# Nanobody design against a WOR-3 4-fold beta flower protein

The target was a 4-fold beta flower domain-containing protein from Bacteria division WOR-3, and the sequence used may be just one domain of it. The site lay mostly in loops, which offered the binder arginine and methionine side chains.

Target sequence: MTGDLPIYDKFGTAQYRLCDLVFYDYQGKPRGFLVGEAVYDIRGQHRGFYKSYVMRDRMGMVIGFAEGARIEGMTLPLVNIPSVPYRNLPAPEPPPDCNHKDCREGPPKWSMMPLGNMLVL

Starting nanobody (VHH, 119 residues): QVQLAETGGGLVQPGGARTLSCAASESISSLYAMGWYRQAPGKPRELVAEIFSDGSTAYGDSLKGRFTISRDNAANTVNLQMNNLAPEDTALYYCNADKLRSGRLSTYWGQGTQVTVSS

Residues are numbered sequentially along each chain, not by an antibody scheme. All structures and effects on binding described here were computed, and none was measured.

In the starting model, binder E50 and D98 formed salt bridges with target R58, while binder Y32, F52 and D54 lay against target M59. Binder F52 also touched target R58 and R104, and binder S56 hydrogen-bonded to the latter. In CDR3, L100 rested on target M112, L105 rested on target M113, and the G103 backbone hydrogen-bonded to target N117, a helix residue. Both chains had an R104, so its owner is always stated.

## The aromatic residues and the CDR3 glycine

Affinity annotation (Y32→F): a predicted decline from the starting design. This CDR1 tyrosine had leaned on target M59, but the phenylalanine met target P30 instead, with the binder in a different pose. Only a hydroxyl had been removed, which suggests that it helped set the binder's orientation.

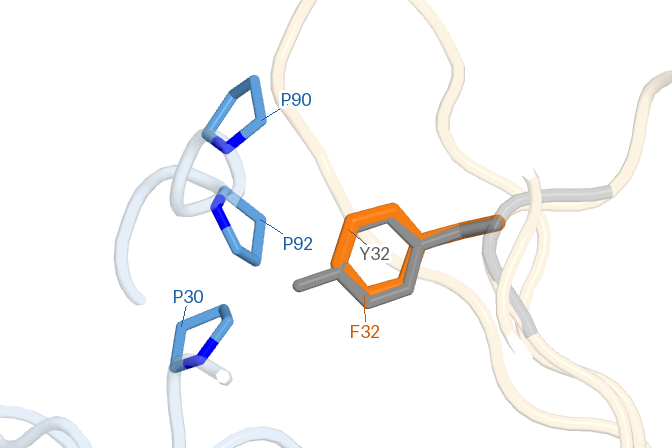
Y32→F near target P30, P90 and P92, with the old binder laid onto the new pose; the old side chain is gray, the new one orange and target residues blue. In every panel, a dashed line is a polar contact in that particular model; the text follows the consensus of the predictions, so the two can differ.

It seems that F52→Y, placed in the starting design, was very unfavorable to predicted binding. The CDR2 phenylalanine had sat among target R58, M59 and R104, and the variant could not be placed on the target with confidence. An added hydroxyl may have lacked room or a polar partner there.

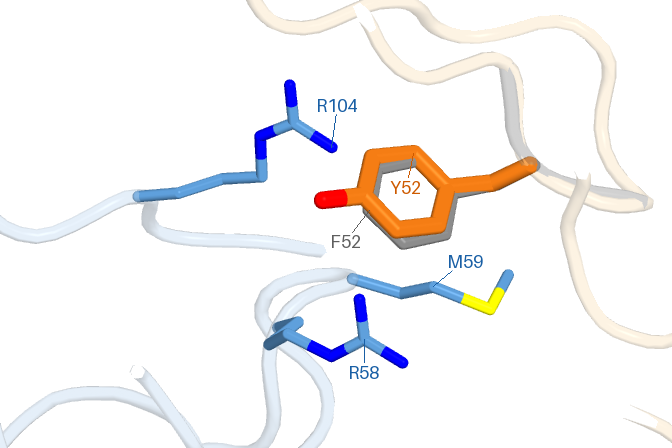
F52→Y beside target R58, M59 and R104, with the variant laid onto the earlier pose.

As for G103→I, the binder was predicted to bind far worse. The backbone hydrogen bond to target N117 gave way to a model with no reliable binding mode. Glycine permits close approach and unusual backbone angles, and a branched side chain could have interfered with either.

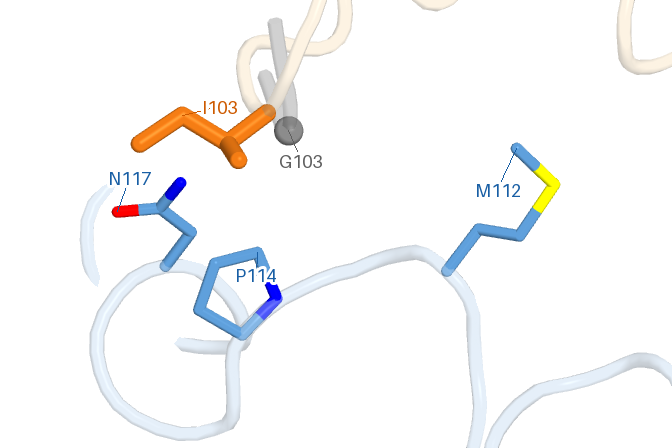
G103→I near target M112, P114 and N117, with the variant laid onto the earlier pose.

Combining F52→E, T57→E, G103→F and R104→L in the binder brought a large predicted decline. Binder T57 had only grazed target R104, and binder R104 had only grazed target N117 and L121. The larger changes were probably the loss of the ring at 52 and the bulk added at 103, but the pose was uncertain and no single substitution could be blamed.

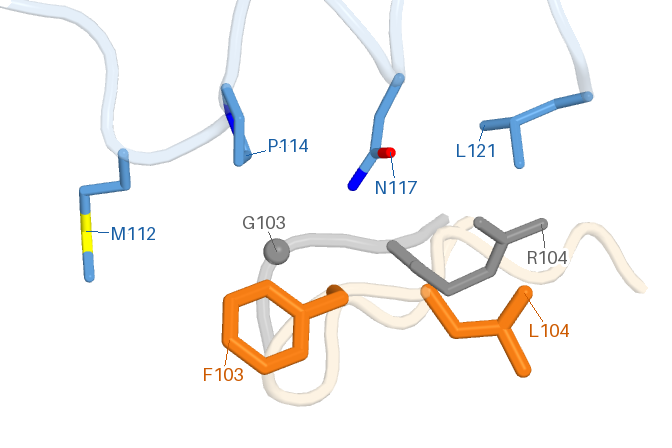
Binder G103→F and R104→L near target M112, P114, N117 and L121, with the variant laid onto the earlier pose.

The binder substitutions F52→I, S56→A, R104→L and L105→V together appeared highly unfavorable to modelled binding. They removed the ring beside target R58 and M59, the hydroxyl that bonded to target R104 and the arginine near target N117, and they shortened the side chain on target M113. No dependable pose emerged, and their effects could not be separated.

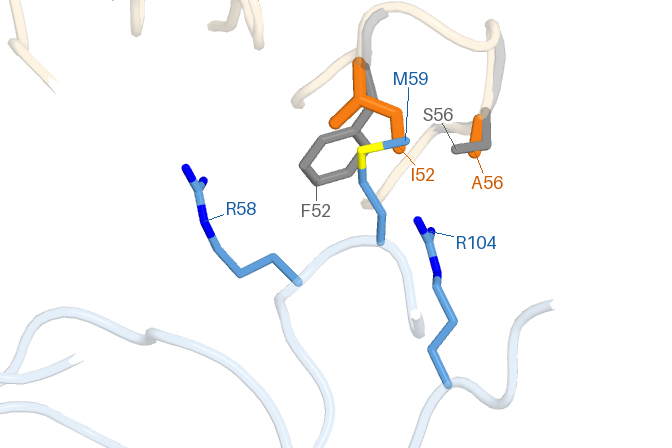
F52→I and S56→A beside target R58, M59 and R104, with the variant laid onto the earlier pose.

## The methionine patch and the target arginines

With L100→T, the binder ended up with much weaker predicted binding. The leucine had given target M112 a nonpolar partner, whereas the threonine variant found no settled position. Being shorter and partly polar, threonine probably fitted that methionine poorly.

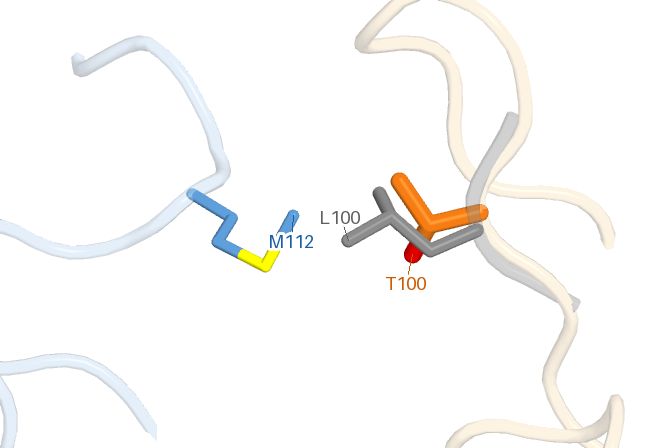
L100→T beside target M112, with the variant laid onto the earlier pose.

Affinity annotation (E50→W): a steep predicted decline from the starting design. The CDR2 glutamate had paired with target R58, and without it the model had no trustworthy pose. Tryptophan can stack against arginine, but here a bulky neutral ring apparently could not replace a negative charge.

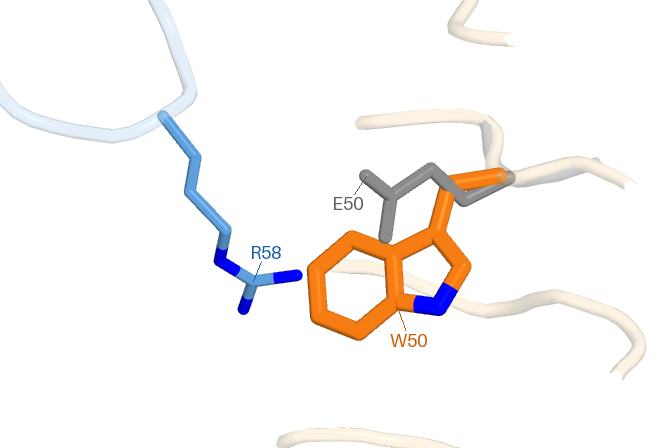
E50→W beside target R58, with the variant laid onto the earlier pose.

It seems that L105→E was unfavorable to computed binding. The leucine had rested on target M113, and the placement of the glutamate variant was uncertain. Although target arginines lay nearby, a carboxylate was presumably a poor partner for the methionine.

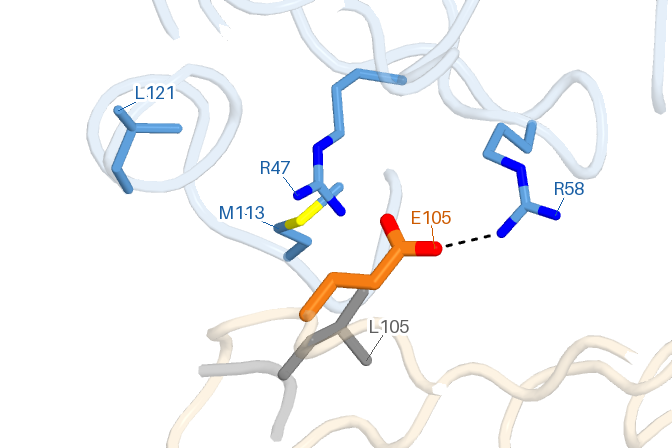
L105→E with target R47, R58, M113 and L121.

As for S53→A, the binder was expected to bind worse. This CDR2 serine had merely brushed target M59, yet the alanine variant had no convincing pose. So light a contact did not explain the loss, though the hydroxyl may have supported the loop's shape.

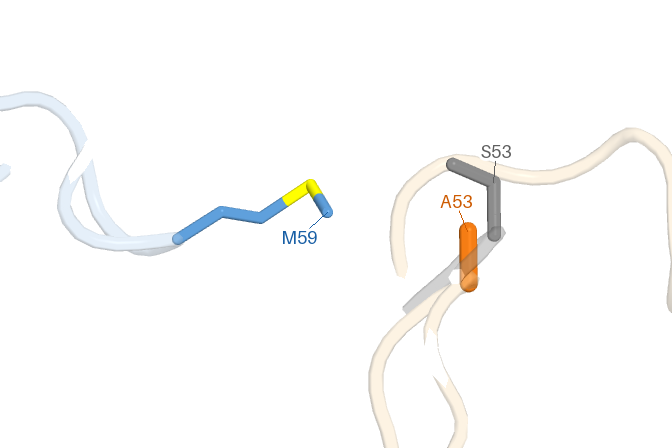
S53→A beside target M59.

A58→S in the binder's CDR2 gave a predicted improvement over the starting design and was carried forward. Serine, like alanine, only skimmed target R104. The visible change came in CDR3, where binder R104 settled against target N117. Any benefit was probably indirect, since the contacts at position 58 did not account for it.

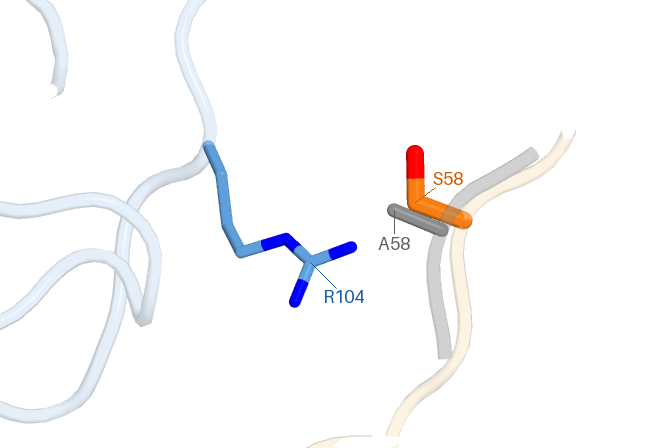
Binder A58→S beside target R104.

L105→N, placed in the best design so far, looked strongly unfavorable to predicted binding. The leucine's contact with target M113 gave way to an unresolved pose. Asparagine is close to leucine in size, so this result, like the glutamate one, pointed to a need for nonpolar character.

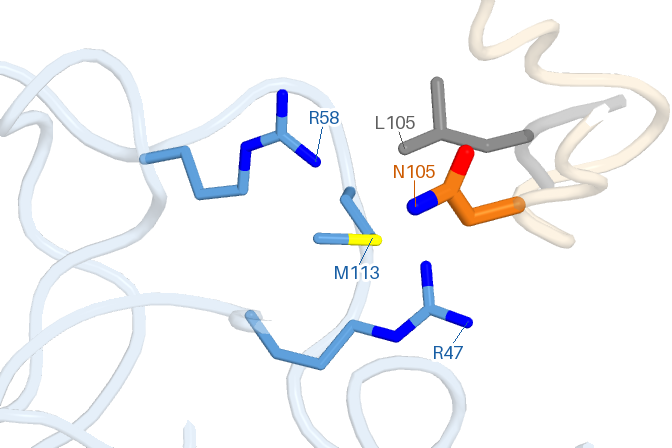
L105→N with target R47, R58 and M113.

With Y32→F, L100→I, R104→K and L105→Y together, the binder was predicted to bind far worse. The original residues had lain against target M59, M112, N117 and M113, respectively, and the variant could not be docked reliably. Fairly conservative swaps thus proved costly as a set. Only Y32→F had been tried alone, so the loss could not be apportioned.

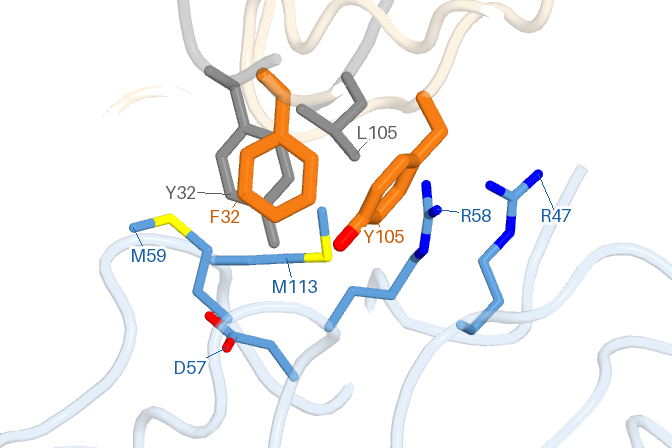
L105→Y and Y32→F with target R47, D57, R58, M59 and M113.

Affinity annotation (L100→F): a large predicted decline from the best design so far. The phenylalanine kept the contact with target M112 and also reached target M113. Meanwhile, binder R104 left target N117 and hydrogen-bonded to the backbone of target L121. The ring may have displaced CDR3, although these contacts hardly explained the size of the loss. Taken with the threonine result, this suggested that position 100 needed leucine's shape as well as its hydrophobicity.

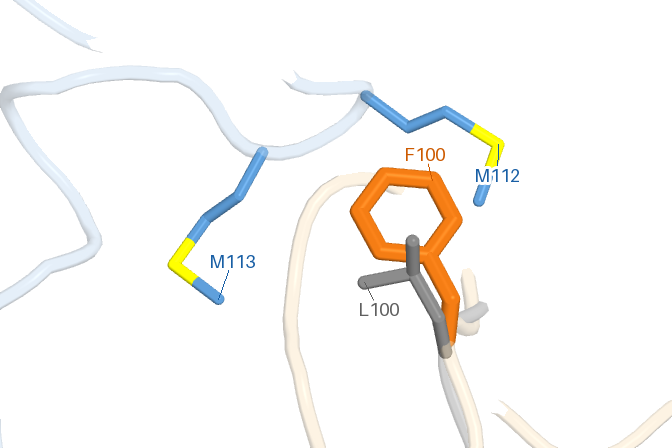
L100→F beside target M112 and M113.

## The rim of the interface and the CDR1 interior

It seems that the binder substitutions S56→Q, S102→D, R104→I and T107→R were jointly favorable to predicted binding, and all four were carried forward. Q56 kept the hydrogen bond to target R104, lay along that residue and also bonded to the backbone of target M59, as its longer reach and amide group would allow. Framework D61 of the binder gained a hydrogen bond to target N99.

Other changes looked less helpful. Binder D102 lost the serine's faint contact with target N117, I104 only grazed that asparagine, and L105 loosened from target M113. Binder R107, replacing a threonine with no lasting target contact, put a positive charge near target R58. Q56 offered the most plausible explanation for the gain, but no variant isolated it.

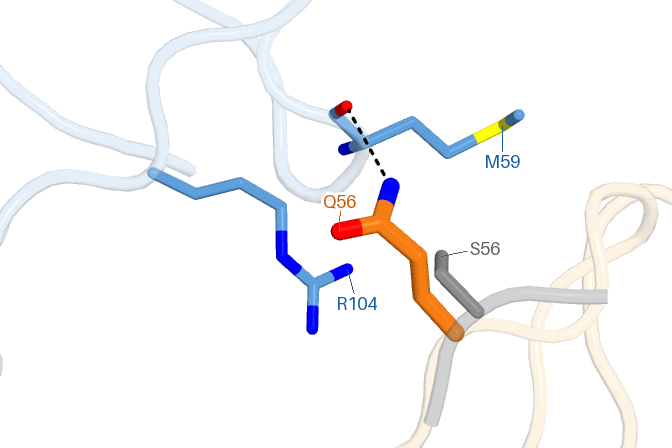
S56→Q beside target M59 and R104.

As for M34→V, the binder was predicted to bind about as well as before, and the substitution was not kept. Neither residue at this CDR1 position made lasting contact with the target, which fitted the neutral result. Binder R107 gained a hydrogen bond to target Q45 without an evident overall benefit.

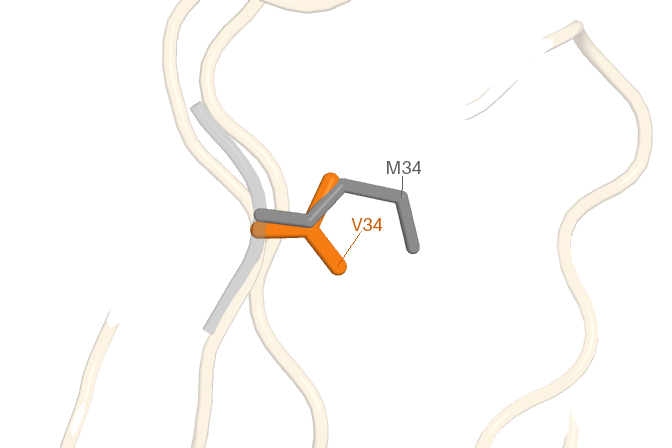
M34→V, with no target residue close enough to be drawn.

## Around target R58 and the M112–N117 stretch

E50→Y brought a sharp predicted decline from the best design so far. The carboxylate that had paired with target R58 was gone, and the pose became unreliable. Tyrosine can hydrogen-bond, but like tryptophan it is large and uncharged, so both results supported keeping the acid.

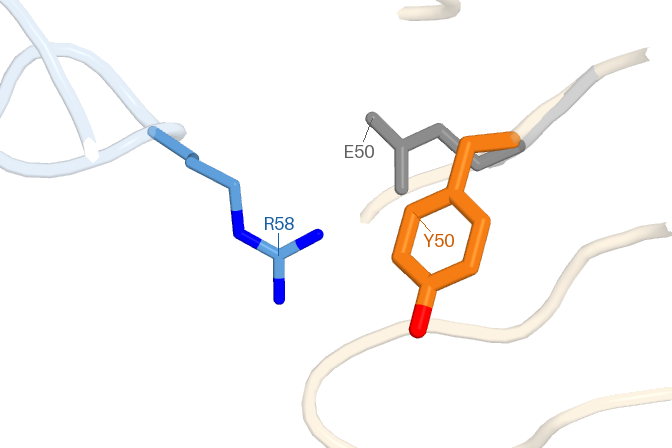
E50→Y beside target R58, with the variant laid onto the earlier pose.

L105→M appeared favorable to modelled binding and was carried forward. By this stage the leucine only brushed target R58 and M113, and the methionine restored close contact with M113. Binder Y32 also gained a hydrogen bond to the backbone of target M59, in keeping with the earlier hint that its hydroxyl mattered. Unlike glutamate and asparagine, methionine kept position 105 nonpolar, and its longer, flexible chain probably closed the gap.

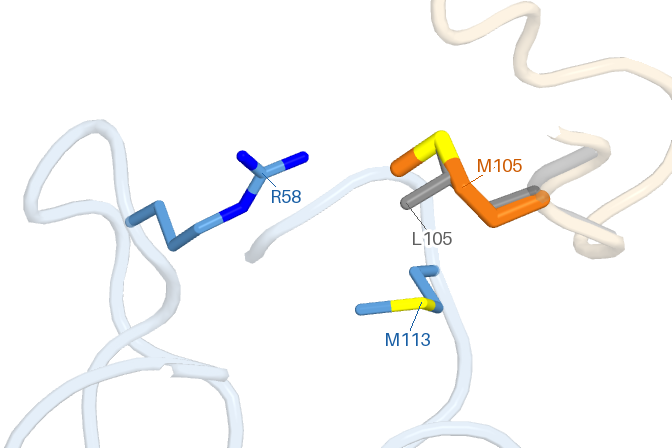
L105→M beside target R58 and M113.

With Y32→W, F52→Y, L100→M and R107→S together, the binder ended up with far weaker predicted binding and no credible pose. Binder Y32 had bonded to target M59, F52 had lain on target R58 and M59, and L100 had covered target M112 and M113. Binder R107 had bonded to target Q45 while sitting near the like charge of target R58. F52→Y had been very costly alone and might have sufficed here, leaving the other effects unknown.

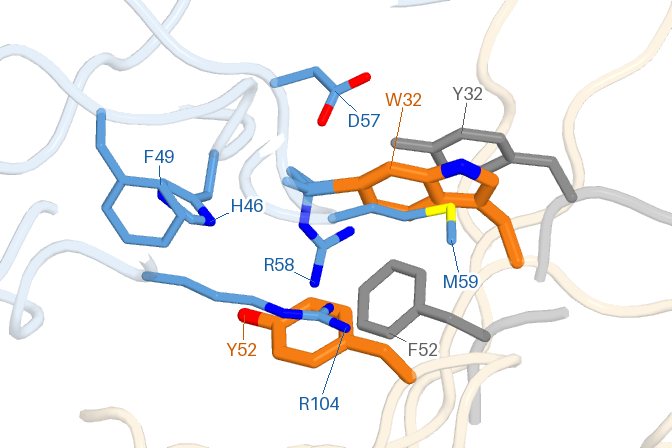
Y32→W and F52→Y with target H46, F49, D57, R58, M59 and R104.

Affinity annotation (G103→V): a large predicted decline from the best design so far. The valine kept the backbone hydrogen bond to target N117 and added contact with target P114, so the contacts did not explain the loss. Since isoleucine had also fared badly, strain from a branched residue in this part of CDR3 was a reasonable inference.

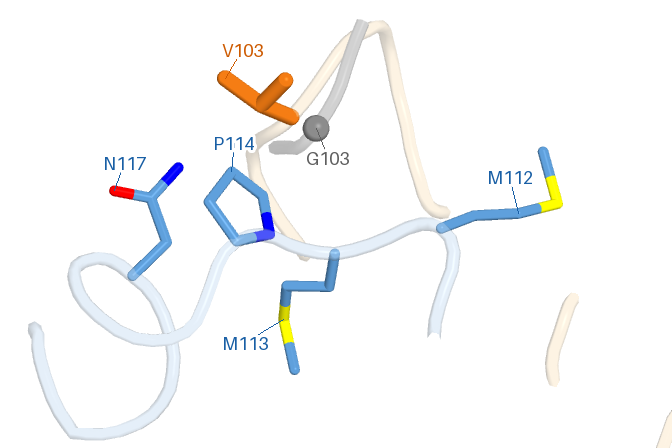
G103→V with target M112, M113, P114 and N117.

## The final design and the site's preferences

The best design overall carried S56→Q, A58→S, S102→D, R104→I, L105→M and T107→R. Its interface was modelled with confidence, and it was predicted to bind far better than the starting design.

Final sequence: QVQLAETGGGLVQPGGARTLSCAASESISSLYAMGWYRQAPGKPRELVAEIFSDGQTSYGDSLKGRFTISRDNAANTVNLQMNNLAPEDTALYYCNADKLRDGIMSRYWGQGTQVTVSS

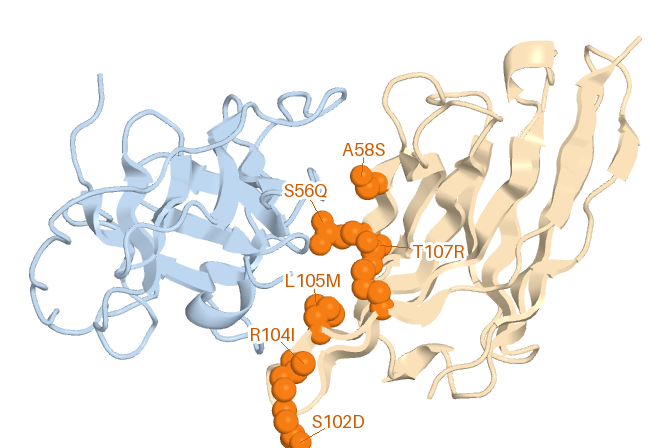
The whole final complex, with the target pale blue, the binder pale orange and side chains that differ from the start as orange spheres.

Around target R58 and M59, the predictions favored an acid at binder position 50, phenylalanine at 52 and tyrosine at 32, with serine preferred to alanine at 53. Binder D98 and D54 also held this region, though neither was varied. Along target M112 to N117, they favored leucine at 100, flexible nonpolar methionine at 105 and glycine at 103. At the rim they favored serine at 58 and, only as part of a group, glutamine at 56 bridging target M59 and R104.

The predictions argued against aromatic residues at 50, adding a hydroxyl at 52 or removing one at 32 or 53, polar residues facing target M112 and M113, a ring at 100, and branched side chains at 103. Overall, they favored a binder that paired acids with target R58 and covered the methionines with closely fitted side chains, since extra contact from bulkier residues at 100 and 103 came with weaker computed binding.